# Designing a minibinder against a PadR family regulator

The target was a PadR family transcriptional regulator from Candidatus Saccharibacteria.

Target sequence: MELNSQLLKGVLDGGILLAISARGELYGYELCSALATYGFDTVRSGSIYPALLRLERDGHIDSVLRSSPVGPDRKYYRITEKGIEYMQQFIEFWESMNQSINQLIREVQ

Starting minibinder: GEEEILRFLKTFLIFFREWRYENGKSPKIEELDEEDLDFIREFAKEYVDIFGGLSEEDVMKILIFLIYLADYVFNQ

Predicted complex (target, then binder):
């Protein structure tokens, strides 16, 4: 597995919650497309779909199953209040880690 | 538990059908290609523990069987 894919998988759940929060209601493929525009294009859909099931199981997102005239039924996801709390914890963690890593990078340069 | 397994299996089928459709794959399942197997394997790896004592390989066999069974029933 390439380094980029490894690193992105480590923050995938936070990225998913941010994307759903920013875009509103999304189904799985739309989420994959949205994440790709933010640089998650090296994370395969095979990682994103299991993460959706996990996030729903853990109560961070919920869904509605909808029919479509041009394809299969799809689960459309929205972030829950529990998910917002988790997302906020992720944001705080990310900001702290970013500052720490940037300090270390400056010491290497 | 049994309820958790059934919910997983139902959701897996919904996702697999969606994913195949969005990737331009045939709605009929004649053979699973390597891309299909990679998708299935990620689910088996992630969720092996809900099956209590089964291996990742066993779970993968269950998911593949479910896919073919669903395809057969749908095309009756």
């Amino acid at each position: 597995m390439e380094l980029n894919s490894q690193l992105l998988k480590g923050v995938l759940d936070g990225g998913i919650l941010l994307a759903i929060s920013a875009r509103g209601e999304l189904y799985g493929y739309e989420l994959c497309s949205a994440l790709a525009t933010y640089g998650f294009d090296t994370v395969r859909s095979g990682s994103i779909y299991p993460a959706l099931l996990r996030l729903e199981r853990d109560g961070h997102i919920d869904s509605v199953l909808r029919s479509s005239p041009v394809g299969p039924d799809r689960k459309y996801y929205r972030i829950t209040e529990k998910g917002i709390e988790y997302m906020q914890q992720f944001i705080e963690f990310w900001e702290s880690m970013n500052q720490s890593i940037n300090q270390l990078i400056r010491e290497v340069q | 538990g049994e309820e958790e397994i059934l919910r997983f299996l139902k959701t897996f089928l919904i996702f697999f059908r969606e994913w195949r459709y969005e990737n331009g794959k045939s709605p009929k399942i004649e053979e699973l290609d390597e891309e299909d197997l990679d998708f299935i394997r990620e689910f088996a790896k992630e969720y092996v523990d809900i099956f209590g004592g089964l291996s990742e390989e066993d779970v993968m066999k269950i998911l593949i069987f479910l896919i073919y069974l669903a395809d057969y029933v749908f095309n009756q």

All structures and binding effects described here were computed, and none was measured.

## Along the binder's first helix

The first candidate carried R7→F, which was predicted to be beneficial. The arginine had made no lasting contact, whereas the phenylalanine lay against the target's L53, E56 and R57. A ring can cover both a leucine and the aliphatic stems of charged residues, which probably explains the gain. The binder's E4 also formed a salt bridge with target R57, and its T11 a hydrogen bond to target K75. This candidate became the parent.

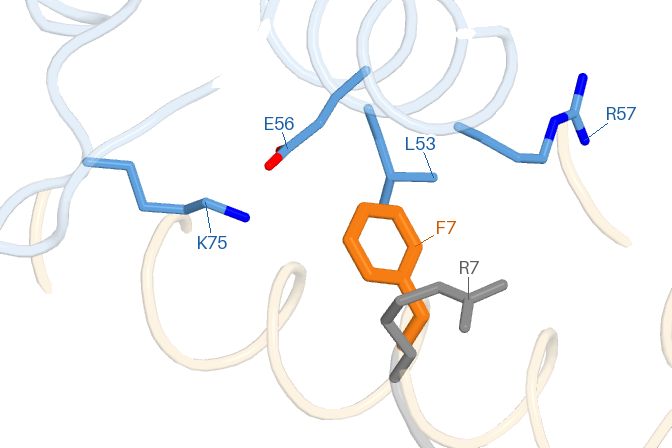
R7→F beside target L53, E56, R57 and K75, with the old side chain in gray, the new one in orange and target residues in blue. Only one of the repeated predictions is pictured each time, with dashes for its possible hydrogen bonds; the text follows the consensus of the predictions, so the two can differ.

With E4→Q, F7→L and E22→P, the modelled interface deteriorated sharply. Q4 lost the salt bridge to target R57, and L7 kept none of the ring's contacts. P22 still touched target Y29, but traded a hydrogen bond to target Y27 and a salt bridge with target R74 for a backbone hydrogen bond to that arginine. Proline may also have disturbed the helix. The parent was kept.

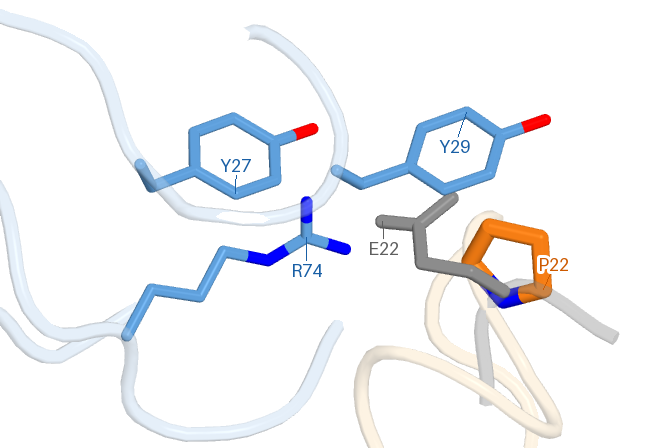
E22→P with target Y27, Y29 and R74.

The combination of F15→M, N23→K and I50→M was expected to enhance affinity. M15 retained the phenylalanine's packing against target Y49, L52 and L53, though not Y77. K23 reached target Y29, which the asparagine had not, and the binder's W19 settled against the same ring. M50, like the isoleucine before it, only grazed target R57, and the salt bridge from binder E4 disappeared. Better coverage of target Y29 may have helped, but no single mutation could be credited. All three passed into the new parent.

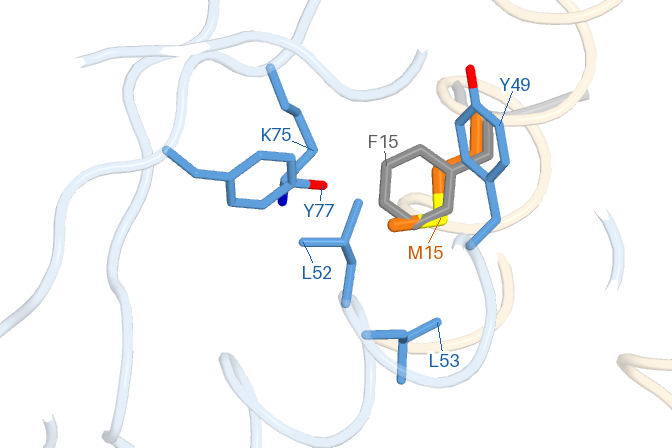
F15→M with target Y49, L52, L53, K75 and Y77.

## Aromatic side chains on helices 1 and 2

M15→Y, Y21→V and Y47→H together were predicted to be strongly deleterious. The candidate could not be placed reliably on the target, so only the parent's contacts offered clues. There, M15 sat among target Y49, L52 and L53, a largely nonpolar site that might not accept a hydroxyl. Y21 lay along the target's V70–P72 loop, while Y47 covered target P50 and L53 and hydrogen-bonded to the nearby backbone.

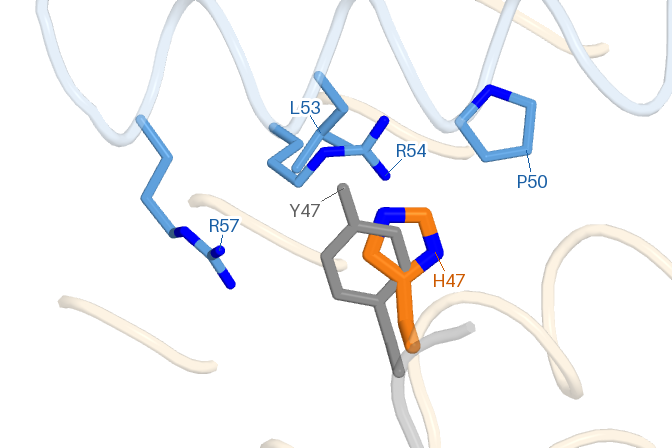
Y47→H laid onto the parent's pose, with target P50, L53, R54 and R57.

A large loss of affinity was expected from W19→S, F43→L and Y47→E. The tryptophan had packed against target Y29 and Y49 and hydrogen-bonded to target S45, but serine hardly reached that surface. L43 held target P50 and L53 while losing Y49. E47 gave up the tyrosine's contacts for a salt bridge with target R57, and binder F7 came away from that arginine and from target L53. The new charge pairing apparently could not replace so much aromatic packing.

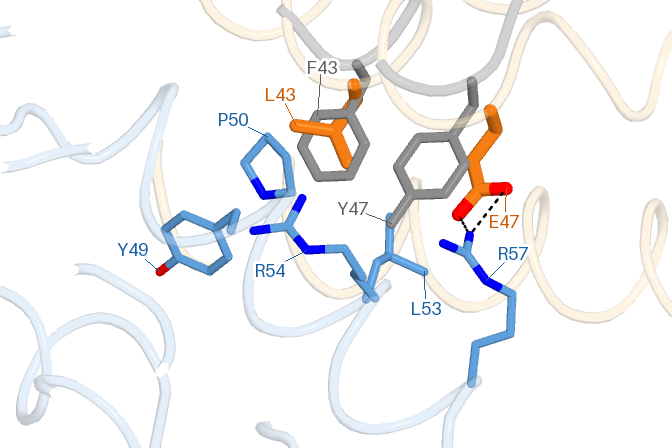
Y47→E and F43→L with target Y49, P50, L53, R54 and R57.

Next came Y21→K, K23→R and F39→T, and the modelled interface deteriorated severely. No dependable binding arrangement emerged. In the parent, Y21 had rested on target G71 and P72, K23 on target Y29, and F39 on target Y49. Removing rings from separate parts of the binding face, while adding positive charge near target R74, was a plausible cause.

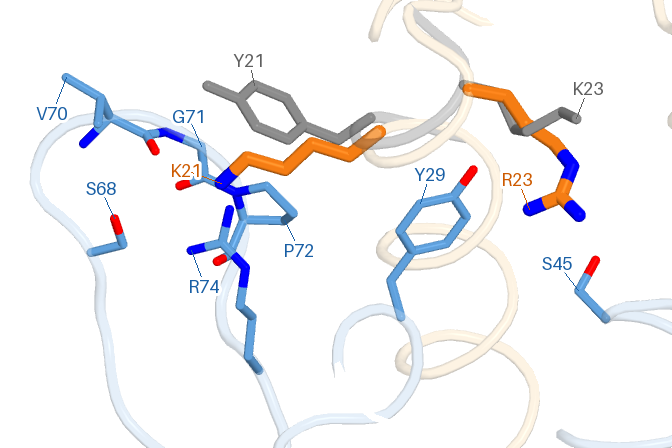
Y21→K and K23→R laid onto the parent's pose, with target Y29, V70, G71, P72 and R74.

F8→Y, E18→Q and Y47→K were predicted to be highly deleterious. This complex, too, was uncertain. The parent's F8 had touched target L53, and its E18 had sat among target Y27, Y49 and R74, hydrogen-bonding to the backbone of target Y29 and to Y49. An uncharged amide may be a poorer acceptor there than a carboxylate. K47 would also have brought a positive charge toward target R54 and R57.

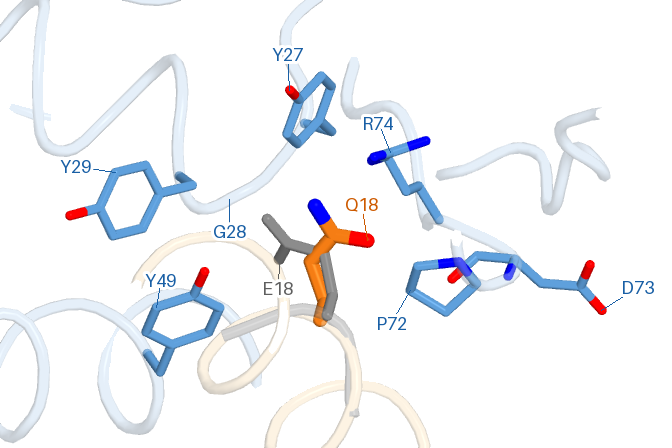
E18→Q laid onto the parent's pose, with target Y27, G28, Y29, Y49 and R74.

## Around the target's Y29 and R74

A candidate with R17→Q, Y21→R and E22→D was expected to reduce affinity substantially. Position 17 lost only a marginal contact with target P72. R21 packed on that proline and hydrogen-bonded to its backbone, but put a positive charge beside target R74, which was probably unfavorable. D22 preserved the salt bridge with R74 yet, being shorter than glutamate, lost both the hydrogen bond and the packing with target Y27.

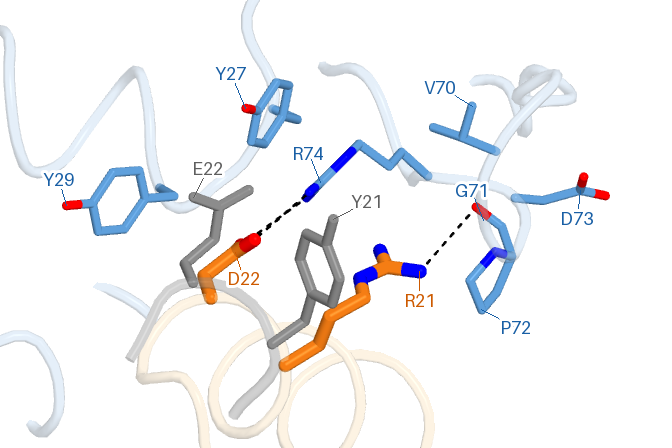
Y21→R and E22→D with target Y27, Y29, V70, G71, P72 and R74.

The prediction for M15→F, Y21→I and K23→F was strongly deleterious. With no trustworthy pose, the new contacts could not be read. Phenylalanine had already been accommodated at position 15 in earlier parents, so suspicion fell more on the other mutations. Isoleucine could not have offered tyrosine's flat face to target G71 and P72, and F23 replaced the lysine that had leaned on target Y29.

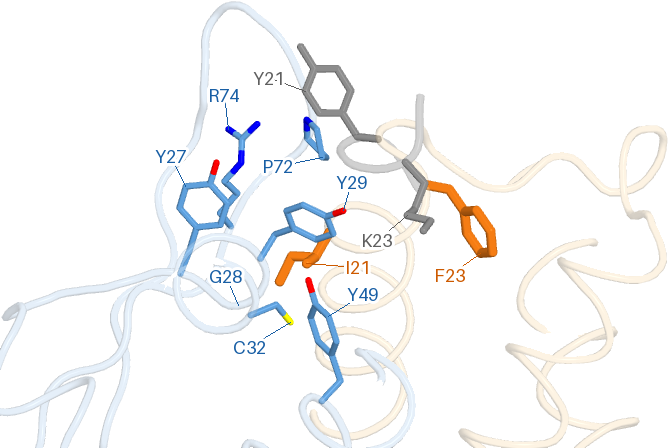
Y21→I and K23→F laid onto the parent's pose, with target Y27, Y29, Y49, P72 and R74.

When E22→D was combined with E42→Y and F43→S, the modelled interface deteriorated greatly. D22 again kept target R74 and let go of target Y27. Y42 spread from target G46 onto R44 and S47, but S43 merely brushed target P50, where phenylalanine had covered Y49, P50 and L53. The binder's E18 and D38 gained salt bridges with target R74 and R44, respectively, while E18 lost its hydrogen bonds to target Y29 and Y49. The added peripheral contacts seemed a poor exchange for central ones.

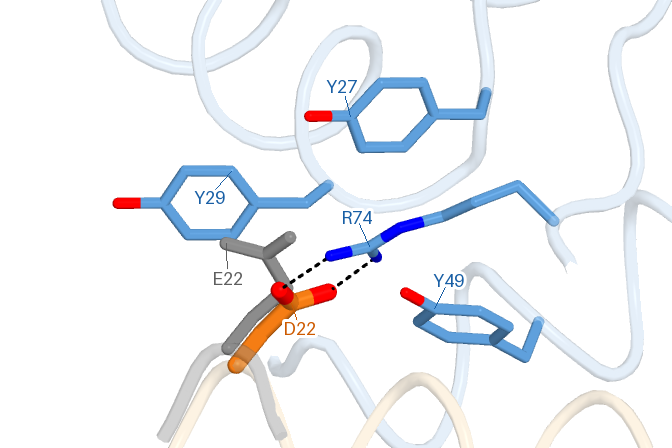
E22→D with target Y27, Y29, Y49 and R74.

W19→Y, E22→D and Y47→R were expected to reduce affinity. Y19 packed on target S45 and Y49, but lacked the tryptophan's hydrogen bond to S45 and its reach to target Y29. D22 once more missed target Y27. R47 lay against the like-charged target R57, and binder F7 lost its contacts, perhaps displaced by the newcomer. The parent stayed unchanged.

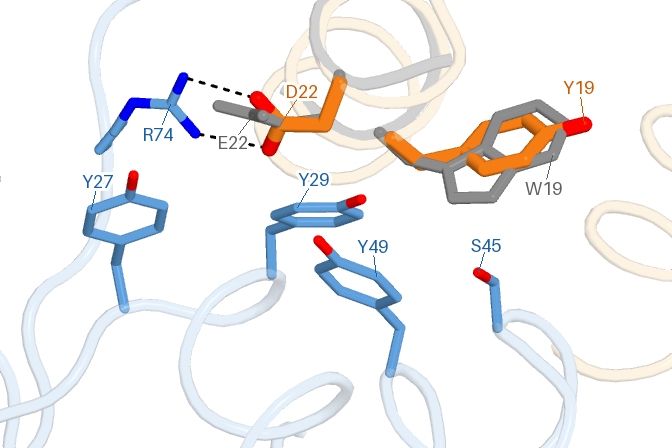
E22→D and W19→Y with target Y27, Y29, S45, Y49 and R74.

## The L53 patch and positions outside the interface

On its own, L9→F was predicted to be neutral. Neither side chain made a persistent contact with the target, so the added ring presumably had nothing to cover. It was not carried forward.

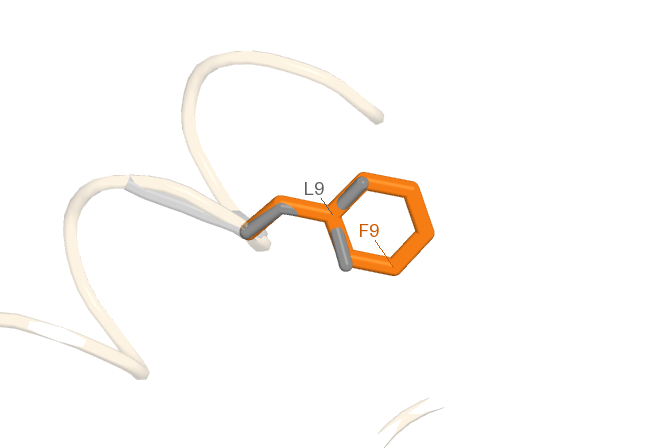
L9→F, with no target residue near enough to be drawn.

The modelled interface deteriorated with F7→R, W19→F and Y47→F. Restoring arginine at position 7 removed the packing on target L53, E56 and R57, reversing a mutation that had been predicted to help by itself. F19 touched only target S45, without a hydrogen bond. F47 retained neither the tyrosine's packing nor its hydrogen bonds to the backbone of target P50 and R54.

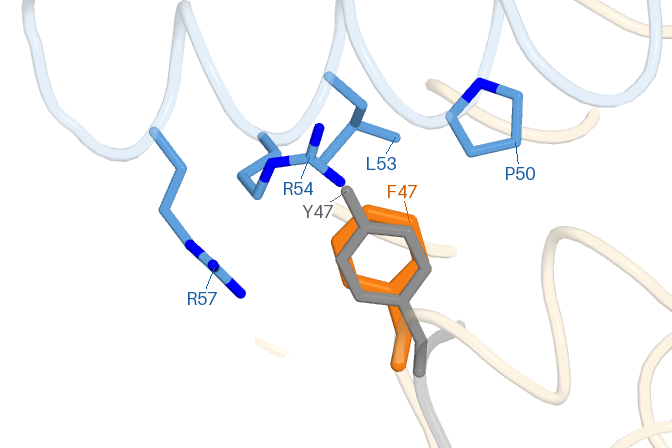
Y47→F with target P50, L53, R54 and R57.

In a candidate bearing E30→D, Y47→F and Y68→K, the modelled interface improved. Binder positions 30 and 68 had no stable target contact before or after, and F47 again shed the tyrosine's interactions. However, binder M50 now packed on target L53 and R54, and binder F39 gained target G46. The methionine may have taken over part of the vacated surface, although the contacts did not clearly explain the gain. The result suggested that Y47 was dispensable, and that the preceding loss owed more to positions 7 and 19. This candidate became the parent, with all three mutations.

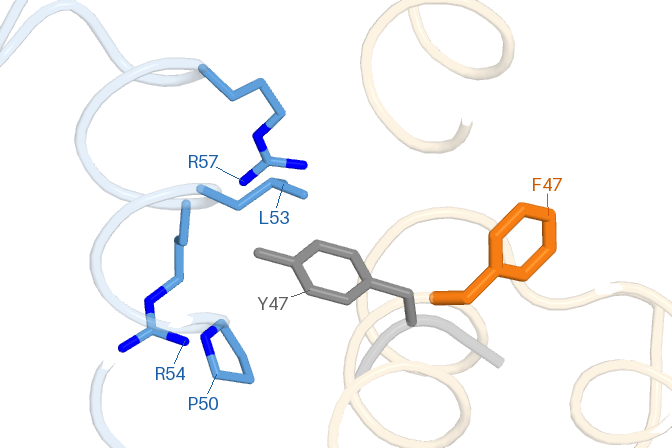
Y47→F near target P50, L53, R54 and R57.

F7→R, K23→R and D71→S were predicted to be deleterious. R7 again failed to engage the target surface that the ring had covered. R23 lost what had become only a faint contact with target Y29, and binder position 71 stayed outside the interface. Binder T11 also lost its hydrogen bond to target K75, and binder W19 its packing on target Y29. Loss of F7 was the likeliest contributor, given its effect in isolation.

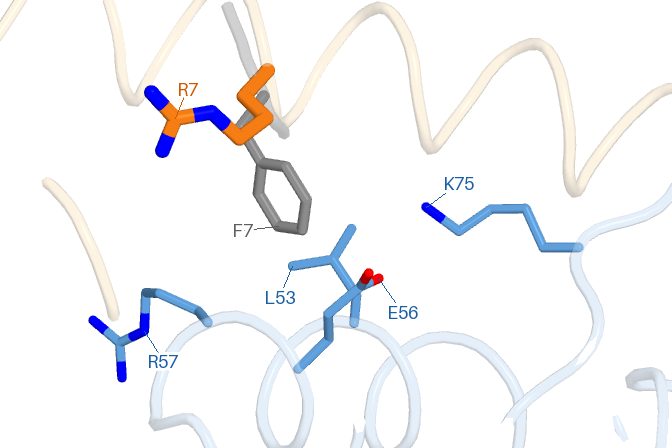
F7→R with target L53, E56, R57 and K75.

## The middle of helix 1

Affinity was expected to fall steeply with F8→Y, I14→W and E22→V. Y8 still packed on target L53. W14 kept target L65 but exchanged K75 for D73, and its bulk may have shifted the helix, since binder F7 lost target L53 and R57 and binder T11 stopped packing on K75. V22 retained target Y29 but could form neither the hydrogen bond to target Y27 nor the salt bridge with target R74.

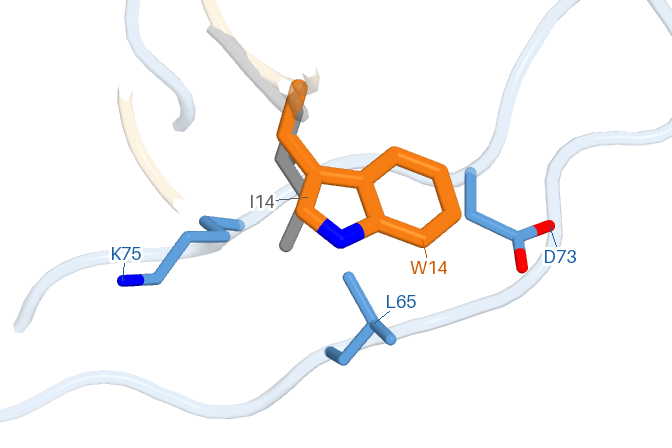
I14→W with target L65, D73 and K75.

For F7→R, M15→S and W19→F, the modelled interface deteriorated markedly. R7 made no sustained contact, S15 reached target Y49 but no longer L52 or L53, and F19 was left with target S45 alone. Together these mutations stripped nonpolar packing from much of helix 1, which probably accounted for the size of the loss. The parent was retained.

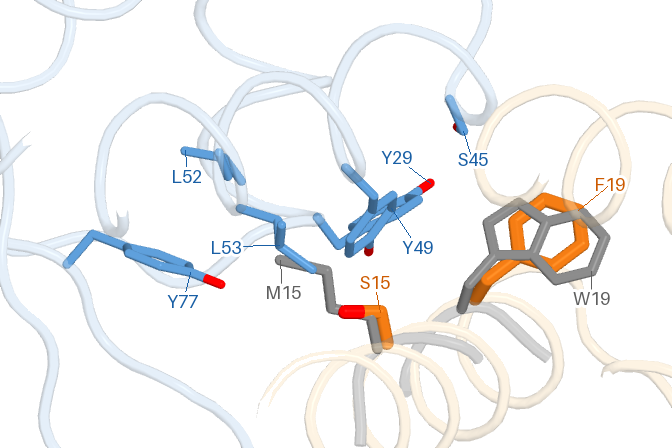
M15→S and W19→F with target Y29, S45, Y49, L52, L53 and Y77.

## What the target wants

The best design carried R7→F, F15→M, N23→K, E30→D, Y47→F, I50→M and Y68→K. Its interface was modelled with confidence, and it was predicted to bind far better than the starting minibinder.

Final sequence: GEEEILFFLKTFLIMFREWRYEKGKSPKIDELDEEDLDFIREFAKEFVDMFGGLSEEDVMKILIFLIKLADYVFNQ

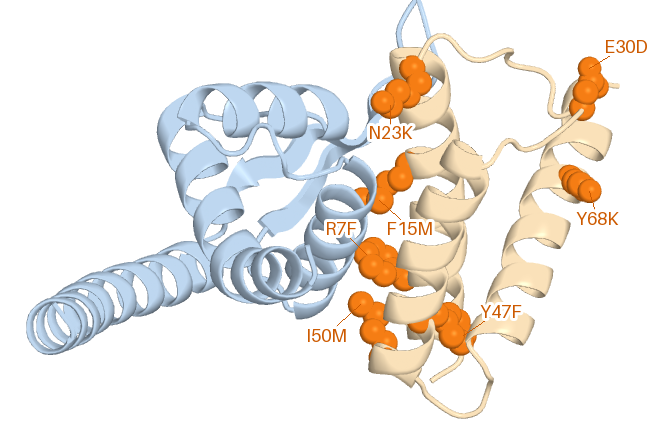
The final complex, with the target in pale blue, the binder in pale orange and side chains that differ from the start as orange spheres.

The predictions favored broad nonpolar coverage of the target helix bearing Y49, P50 and L53, supplied by binder F7, F8, T11, M15, F39, F43 and M50. Phenylalanine at position 7 had the clearest support, because it was tested alone. Most other preferences were inferred from grouped mutations. Position 15 suited methionine or phenylalanine, and position 43 a full aromatic ring. Binder W19 spanned target Y29, S45 and Y49 as no smaller replacement did, Y21 offered a flat face to the target's V70–P72 loop, and I14 fitted against target L65 and K75.

Among polar residues, the predictions favored glutamate at binder position 18, hydrogen-bonded to target Y49 and the Y29 backbone, and at position 22, where it was long enough to engage both target Y27 and R74. Binder E46 kept a salt bridge with target R54. The predictions argued against positive charges near target R57 or R74, small polar residues in place of the central hydrophobic ones, and new salt bridges gained at the expense of aromatic packing.